A binder for this site on an HPr domain-containing protein from Eubacteriales has to satisfy two kinds of chemistry side by side. A helix displays leucine, phenylalanine and isoleucine side chains, while the neighbouring strands and loops mix hydrophobic residues with charged and polar ones. Covering the oily groups is generally favorable, but polar groups buried along the way need partners to replace the water they lose.

The target sequence is: MNAFEFTYSGNTDLKQFLEDVQNCENEVWFETAQGDQLSLKSTLCQFILMSLSEHPESLSGAKVKGVGAHDREILSQYEKTI

The starting binder is an antibody Fv: VH: QVQLQESGPGLVKPSETLSLTCTVSGFSISSYAWHWVRQAPGKGLEWLGVILYNGNTHYNTPFTSRLTISVDTSKNQFSLKLSSVTAADTAVYYCARNGLSYFDHWGQGTLVTVSS VL: EIVLTQSPDFQSVTPKEKVTITCRASQSVDSALHWYQQKPDQSPKLLIKHASQLNSGIPSRFSGSGSGTDFTLTINSLEAEDAATYYCQQYWTLPLTFGQGTKLEIK

The predicted pose of the binder on its target:
Amino acid sequence: MNAFEFTYSGNTDLKQFLEDVQNCENEVWFETAQGDQLSLKSTLCQFILMSLSEHPESLSGAKVKGVGAHDREILSQYEKTI
Amino acid sequence: QVQLQESGPGLVKPSETLSLTCTVSGFSISSYAWHWVRQAPGKGLEWLGVILYNGNTHYNTPFTSRLTISVDTSKNQFSLKLSSVTAADTAVYYCARNGLSYFDHWGQGTLVTVSS
Amino acid sequence: EIVLTQSPDFQSVTPKEKVTITCRASQSVDSALHWYQQKPDQSPKLLIKHASQLNSGIPSRFSGSGSGTDFTLTINSLEAEDAATYYCQQYWTLPLTFGQGTKLEIK
């Protein structure tokens, strides 16, 4: 499977992003700038990330990591530069 | 430095409401997620519930009718109210901050005894 | 609700030995599982996050493995200060749940 990653933009619509992640076939990881990893399909992680949406600078520089062409296509709109 | 400290009465009578406050210093309570966890003497850890930045809560199933978690941003505190307590609610109660997926800061814990 | 079952409940161990603690989930949690250590009269302390990632400041003798439903915490060469109770905790779904705990004592 082809791995992909991209930098999370603080301007991303977080709610829509997390909905699209739920449509992915494989695990999708969110890696903070501090190196902490979260499973984005986890309902706790989504619950927590939604609480951080009013402080989007805390998510700046995070990476989204996944595998497979199907999932990459679903998330392709979020790969764009800021 | 983020610090959490539980406070409240150490003794509560059966059928009354257990009420605890967690005071947060070094960080704004209006972000991240804030949890209550308890541990009955000699027993394991039991998650009670969480409050999010936006005020939304989620409670563990056995507690949905008795538990209220709330936040007072002016005091940088969040609180727990557990109604209709019995001896089974005797436990050490911890407040905790959820960083991104794990509890990165815990209070020291406070023992609450339910007894007549 | 996801039930986590640890094994063993209790183990008496000798320093320098390898210790293995298991945690089995009632349904898959992928890698969304943490391990905590709790010493008497203390708050829990995070050891392993995301099934296998050693938390900062935790000695390298601790390691975690597994995914899905079967997870293992390993202490490669036990030291006296490792006497404690160990809990797995899943964060895959709400409500969050802990295993029942595994108590390690030093002989």
């Amino acid at each position: 499977m082809n791995a992909f990653e991209f930098t999370y933009s603080g301007n991303t619509d977080l709610k829509q992003f997390l909905e699209d992640v739920q449509n992915c076939e494989n695990e999708v990881w969110f890696e903070t700038a501090q190196g902490d990893q979260l499973s984005l399909k986890s309902t706790l992680c989504q619950f927590i990330l939604m609480s951080l949406s009013e402080h989007p600078e805390s998510l700046s520089g995070a990476k989204v990591k996944g595998v497979g062409a199907h999932d990459r296509e679903i998330l392709s709109q979020y790969e764009k530069t800021i | 430095q983020v610090q959490l400290q539980e406070s409240g009465p150490g003794l509560v009578k059966p059928s009354e409401t257990l009420s605890l406050t967690c005071t947060v210093s070094g960080f704004s309570i209006s972000s991240y997620a804030w949890h209550w966890v308890r541990q009955a003497p000699g027993k394991g850890l039991e998650w009670l519930g969480v409050i999010l930045y936006n005020g939304n809560t989620h409670y563990n199933t056995p507690f949905t009718s008795r538990l209220t978690i709330s936040v007072d941003t002016s005091k940088n505190q969040f609180s727990l109210k557990l109604s209709s307590v019995t001896a089974a609610d005797t436990a050490v109660y911890y407040c905790a901050r959820n960083g991104l997926s794990y509890f990165d800061h815990w209070g020291q814990g406070t023992l609450v005894t339910v007894s007549s | 609700e996801i039930v986590l079952t640890q094994s063993p409940d209790f183990q008496s161990v000798t320093p320098k030995e390898k210790v293995t603690i298991t945690c089995r989930a009632s349904q898959s949690v992928d890698s969304a599982l943490h391990w905590y250590q709790q010493k008497p009269d203390q708050s829990p302390k995070l050891l392993i996050k995301h099934a296998s990632q050693l938390n900062s400041g935790i000695p390298s003798r601790f390691s975690g493995s597994g995914s899905g439903t079967d997870f293992t915490l390993t202490i490669n060469s036990l030291e006296a200060e490792d006497a404690a109770t160990y809990y797995c905790q899943q964060y895959w779904t709400l409500p969050l749940t802990f295993g029942q705990g595994t108590k390690l004592e030093i002989k």

All structures and binding changes described here come from computer prediction, with nothing measured at the bench. Binder residues carry H: or L: for the heavy or light chain, target residues have no prefix, and numbering runs sequentially along each chain. Each mutant is made from, and compared with, the best design so far, called the parent.

In the starting model, CDR-H1 and CDR-H2 lie against the helix around Phe47 and Ile48. CDR-L3 follows the stretch from Lys41 to Cys45, CDR-H3 and CDR-L2 meet the strand at Asp36 to Leu38, and CDR-L1 sits beside Glu27 and Trp29.

The first mutation, L:A32N, changes a CDR-L1 alanine that has no consistent contact with the target. The mutant is a poorer predicted binder. Its placement is too uncertain for contacts to be read, but a larger, polar side chain may be hard to accommodate here.

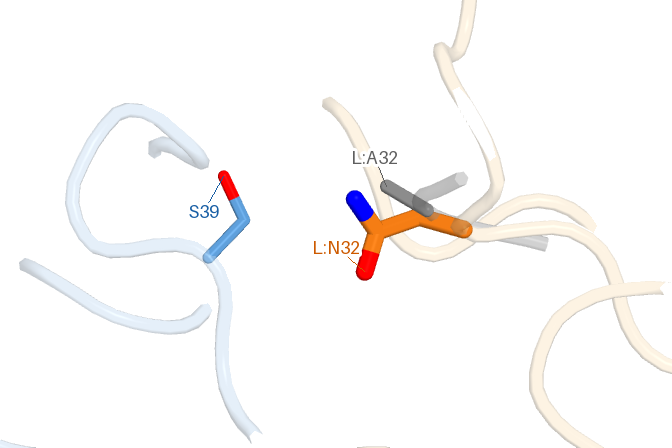
L:A32N is shown near Ser39, with the old side chain in gray, the new one in orange and the target in blue. The close-ups each come from a single predicted structure, whose polar contacts are dashed; the description keeps to bonds found in a majority of the models.

H:S101L enlarges a CDR-H3 serine that only grazes Gln37, Leu38, Leu44 and Cys45. This is predicted to destabilize the complex severely. No reliable bound arrangement emerges. Although the hydrophobic neighbours might seem to invite a leucine, the gap between strand and helix is perhaps too small for one.

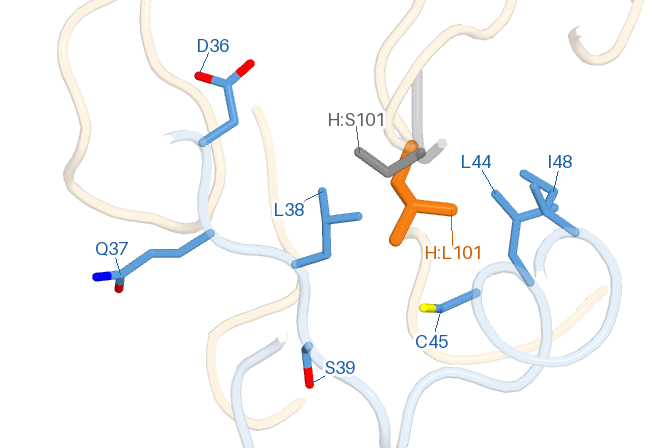
H:S101L is shown among target residues including Gln37, Leu38, Leu44 and Cys45.

In the light-chain framework, L:K49R replaces a lysine that forms a salt bridge with Asp36. The exchange is predicted to be neutral, and the parent is kept. Arginine finds no lasting target partner, while H:Leu100 shifts its packing from Thr32 to Asp36. The salt bridge may be worth little, as is common for exposed ion pairs, or the repacking may offset its loss.

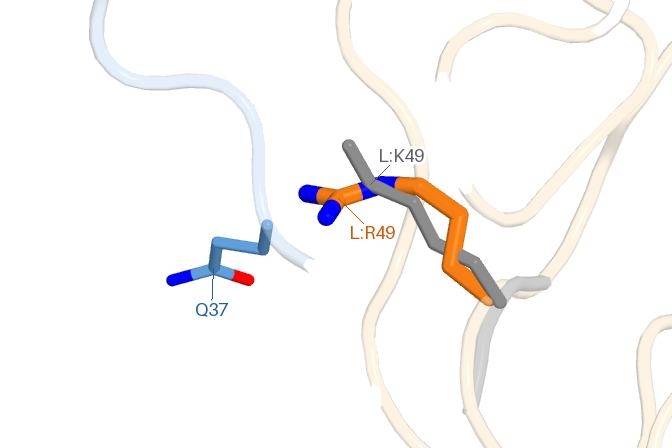
L:K49R is shown near Gln37, with the old binder superimposed on the new pose.

L:Y91L removes a CDR-L3 aromatic ring. The tyrosine rests against Ser42, Leu44 and Cys45, and its backbone hydrogen-bonds to Ser42. The result is a far poorer predicted binder, with no dependable placement on the target. Leucine is hydrophobic but shorter and branched, which suggests that the ring's reach and flat shape matter.

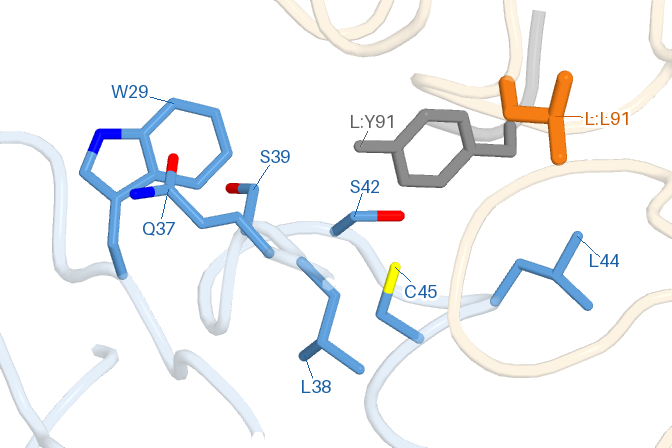
L:Y91L is shown with target residues including Ser39, Ser42, Leu44 and Cys45.

Further along CDR-L3, L:L96W puts tryptophan in place of a leucine that touches Leu44. It is predicted to be strongly deleterious. The model cannot settle how this mutant binds, but a plausible explanation is that the indole overfills a space suited to leucine.

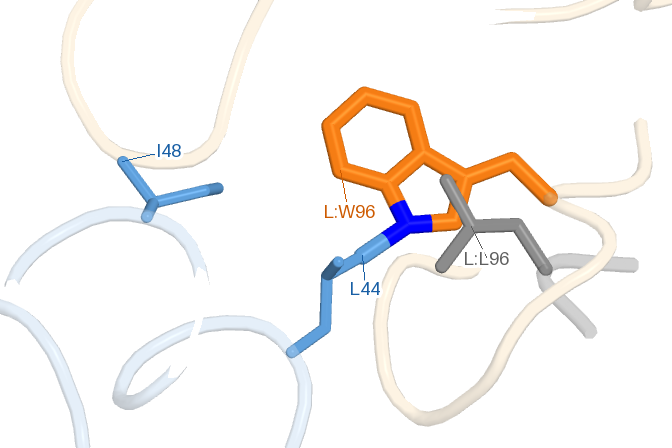
L:L96W is shown beside Leu44 and Ile48.

L:L96Y offers Leu44 a tyrosine instead of the same leucine. The mutation is predicted to be highly damaging, and the bound geometry is again unresolved. With both aromatics faring badly, the position seems to have little room for a broad, rigid ring.

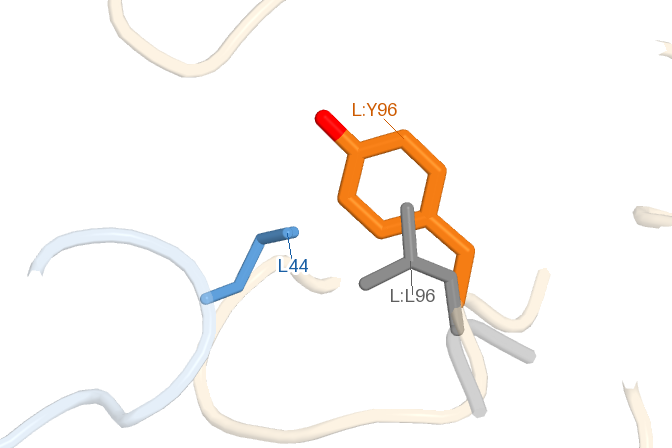
L:L96Y is shown beside Leu44.

H:V50S alters a CDR-H2 valine that lies against Phe47. A large destabilization of the complex is predicted. There is no trustworthy structure to inspect, but serine would presumably take nonpolar surface away from the phenyl ring and leave a hydroxyl in oily surroundings.

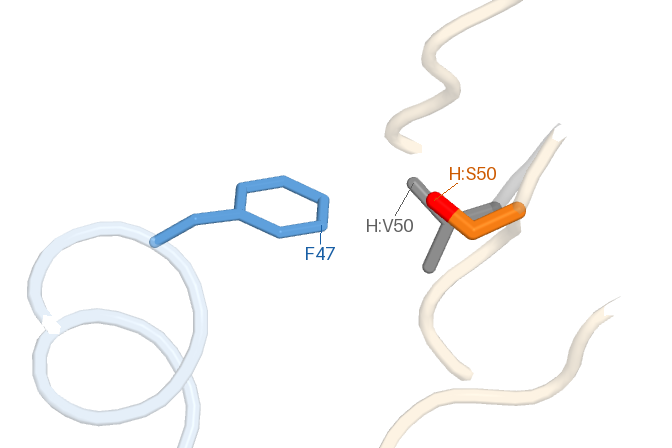
H:V50S is shown next to Phe47.

L:Y91K returns to the tyrosine that covers Ser42, Leu44 and Cys45. Lysine makes this a much poorer predicted binder, whose contacts cannot be assigned with confidence. Burying a charge may add a penalty, but uncharged leucine also fares badly, so loss of the tyrosine ring is the simpler shared explanation.

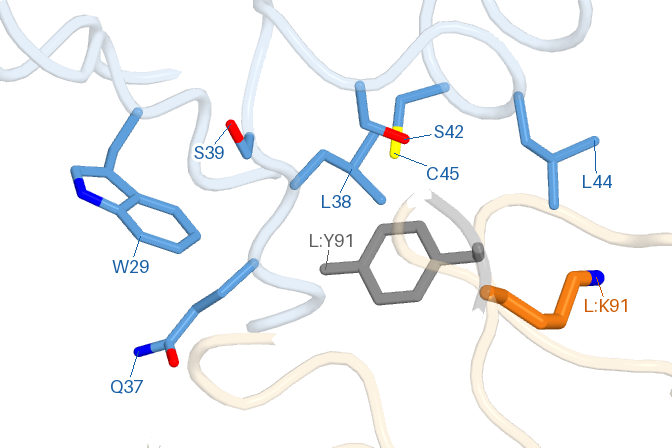
L:Y91K is shown with target residues including Ser39, Ser42, Leu44 and Cys45.

In CDR-L2, L:H50E replaces a histidine that contacts Gln37 and Leu38 and hydrogen-bonds to the Gln37 backbone. The change is predicted to be tolerated without benefit, so the starting design remains the parent. Glutamate leans on Trp29 instead. L:Tyr91 gains packing and a hydrogen bond at Ser39 but gives up its Ser42 hydrogen bond and Cys45 contact, and H:Tyr53 loses a hydrogen bond to Glu54. These gains and losses appear to cancel.

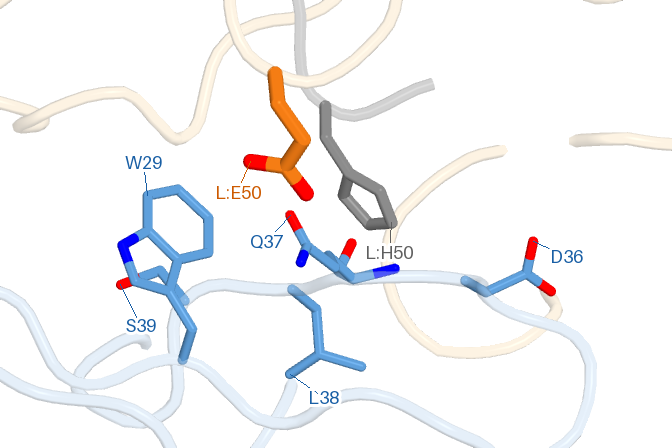
L:H50E is shown with Trp29 and the strand from Asp36 to Ser39.

H:H58K changes a CDR-H2 histidine that only just reaches Phe47. This mutant is a better predicted binder and becomes the parent. The lysine packs against Phe47, probably because its flexible methylene chain can lie along the ring while its charged tip stays in water. Elsewhere, L:Tyr91 gains contact with Ser39 and the hydrogen bond from H:Tyr53 to Glu54 disappears, so the effect may not be purely local.

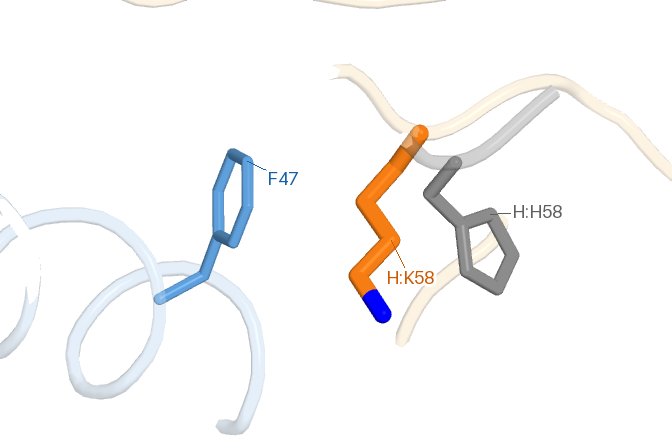
H:H58K is shown next to Phe47.

With H:Lys58 in place, H:L100S shortens a CDR-H3 leucine that now touches Thr32, Asp36 and Leu38. It is predicted to be deleterious. Serine hydrogen-bonds to the Gln37 backbone, but the leucine's packing is gone, as are this parent's hydrogen bonds from H:Tyr53 to His55 and from L:Ser31 to Glu27. A new hydrogen bond largely replaces one with water, and here it apparently cannot repay those losses.

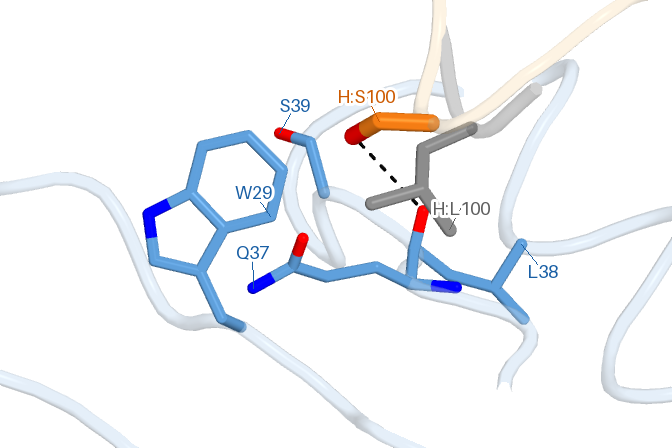
L100S in the heavy chain is shown with Trp29, Gln37, Leu38 and Ser39, with the old binder superimposed on the new pose.

H:S101L is now made in the H:Lys58 parent, where the serine still skims Gln37, Leu38, Leu44 and Cys45. Once more it is predicted to be severely damaging. This time the leucine can be seen packing against Leu38, Leu44 and Cys45. However, L:Tyr91 loses Cys45, and the hydrogen bonds from L:Gln53 to Gln37 and from H:Tyr53 to His55 vanish. The leucine seems to win its contacts by crowding out others.

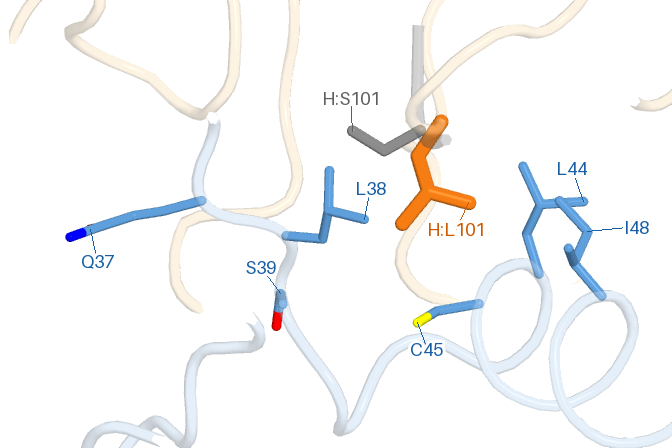
H:S101L is shown among target residues including Leu38, Leu44, Cys45 and Ile48.

L:L96I swaps the leucine facing Leu44 for its isomer. The mutant is a poorer predicted binder, though the drop is smaller than with the aromatics. Isoleucine still touches Leu44, and the contacts do not explain the difference. Taken together, the substitutions here suggest a preference for leucine's particular shape as well as its size.

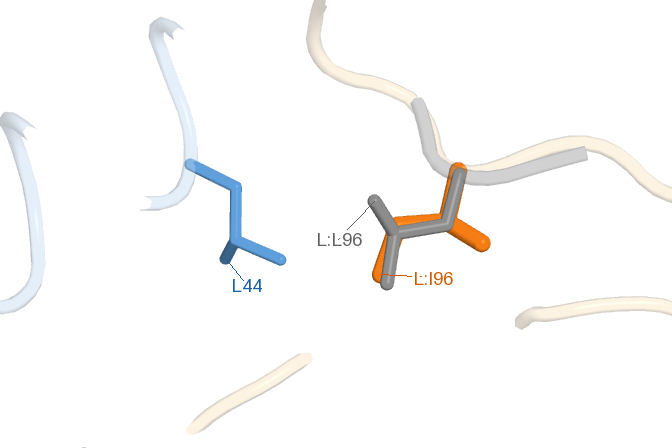
L:L96I is shown beside Leu44.

L:W92Y changes a CDR-L3 tryptophan that lies over Lys41 and Ser42 and shares a backbone-to-backbone hydrogen bond with Thr43. The mutation is predicted to be advantageous and joins H:H58K in the parent. Tyrosine keeps the Lys41 contact and the backbone bond but no longer covers Ser42. L:Leu94 gains packing on Thr43, while L:Thr93 loses its hydrogen bond to Thr43 and H:Leu52 leaves Ser51. The smaller ring may let the loop seat more comfortably, although the contacts alone give no clear reason.

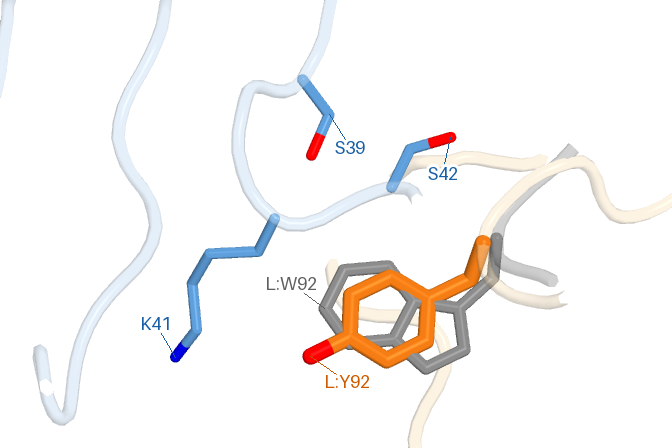
L:W92Y is shown with Ser39, Lys41 and Ser42.

H:Y102N replaces a CDR-H3 tyrosine that hydrogen-bonds to Asp36 in the starting design but only brushes it in the current parent. Predicted binding is essentially unchanged, and the mutation is not kept. Asparagine makes no persistent target contact, H:Asn54 gains a hydrogen bond to Glu54, and L:Leu94 loses its packing on Thr43. This ring appears to contribute little in this parent.

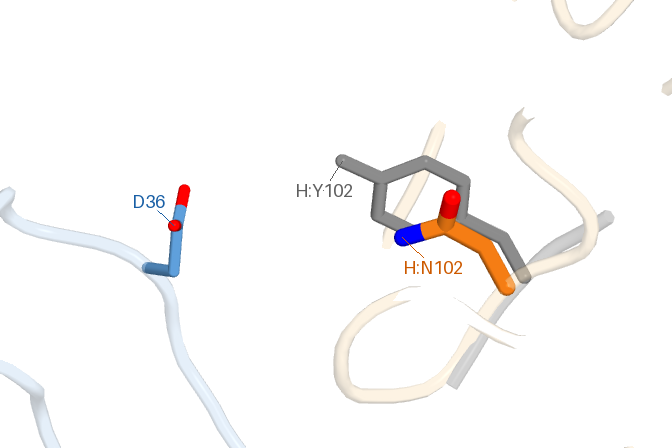
H:Y102N is shown near Asp36.

In CDR-H1, H:A33M lengthens an alanine that sits against Ile48. It is predicted to destabilize the complex. Methionine still touches Ile48, but H:Leu52 no longer does, suggesting that the longer side chain displaces a neighbour from a surface that is already well covered.

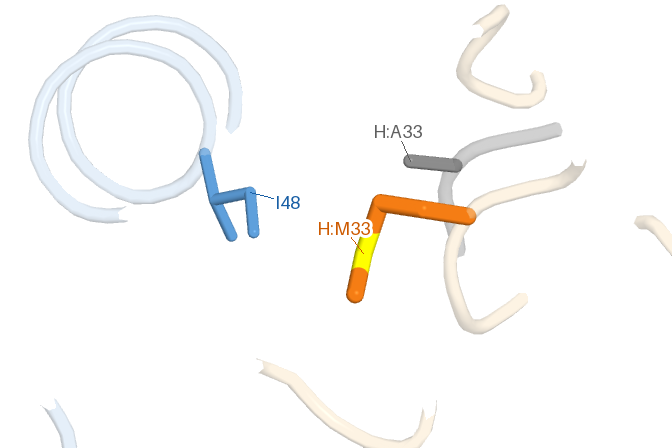
H:A33M is shown beside Ile48.

L:T93Q changes a CDR-L3 threonine that is now in only glancing contact with Thr43. The effect is predicted to be neutral, leaving the parent as it is. Glutamine touches Thr43 just as lightly, consistent with the loop holding that residue mainly through the backbone on either side.

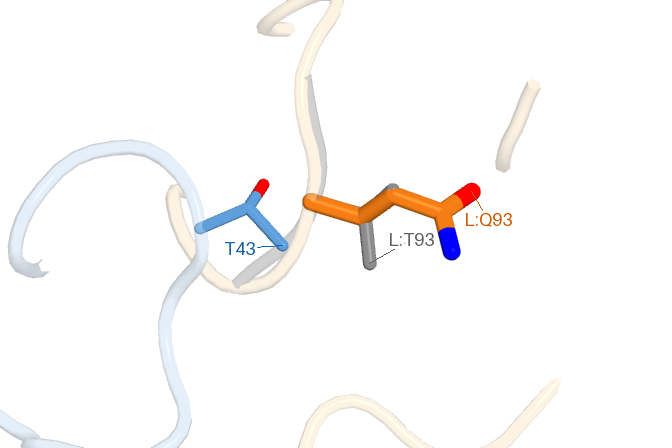
L:T93Q is shown near Thr43.

H:N98F introduces a ring at a CDR-H3 asparagine that makes marginal contact with Leu44 and Ile48. This gives a poorer predicted binder. Phenylalanine packs on both residues, H:Ser101 gains contact with Leu38 and a hydrogen bond to the Gln37 backbone, and L:Tyr91 bonds to the Ser39 backbone, while L:Leu94 loses its packing on Thr43. These mostly added contacts do not account for the outcome, though strain in a crowded centre is one possibility.

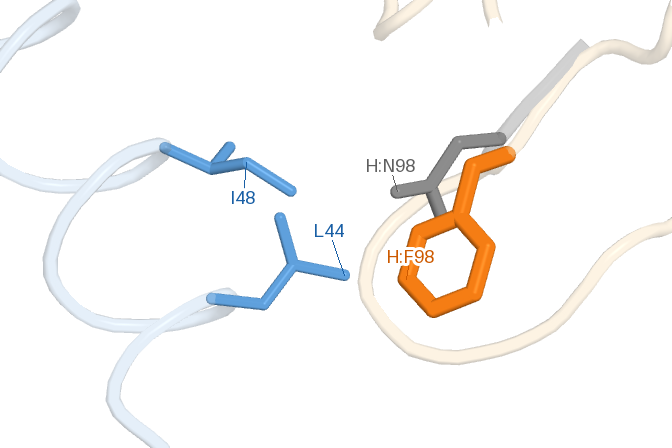
H:N98F is shown with Leu44 and Ile48.

The best design overall is H:H58K + L:W92Y. It is a far better predicted binder than the starting antibody, and its interface is modelled with moderate confidence.

Its sequence is: VH: QVQLQESGPGLVKPSETLSLTCTVSGFSISSYAWHWVRQAPGKGLEWLGVILYNGNTKYNTPFTSRLTISVDTSKNQFSLKLSSVTAADTAVYYCARNGLSYFDHWGQGTLVTVSS VL: EIVLTQSPDFQSVTPKEKVTITCRASQSVDSALHWYQQKPDQSPKLLIKHASQLNSGIPSRFSGSGSGTDFTLTINSLEAEDAATYYCQQYYTLPLTFGQGTKLEIK

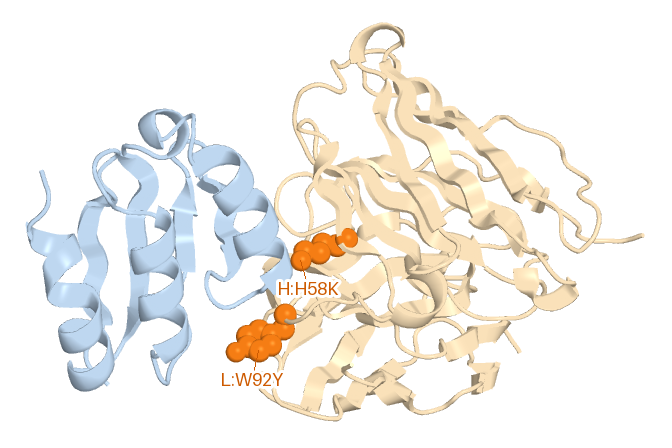
The whole final complex is shown with the target in pale blue, the binder in pale orange and the side chains of H:H58K + L:W92Y as orange spheres.

For this target, the predictions favor a closely fitted nonpolar surface over the helix. That means leucine at L:96 against Leu44, a small hydrophobic residue such as valine at H:50 against Phe47, and lysine in preference to histidine at H:58 beside the same ring. At Ile48, alanine at H:33 leaves room for H:Leu52. Along Ser39 to Cys45, they favor tyrosine at L:91, tyrosine over tryptophan at L:92, and a CDR-L3 backbone placed to hydrogen-bond with Ser42 and Thr43. On the strand, leucine packing at H:100 is preferred to a serine hydrogen bond.

There appears to be more freedom at L:49, L:50, L:93 and H:102, although each is sampled with only one replacement. The predictions argue against adding bulk at L:32, L:96, H:33, H:98 or H:101, removing the ring at L:91, or making H:50 or H:100 small and polar. Above all, they favor side chains that fit the available space over larger ones that merely touch more of the target.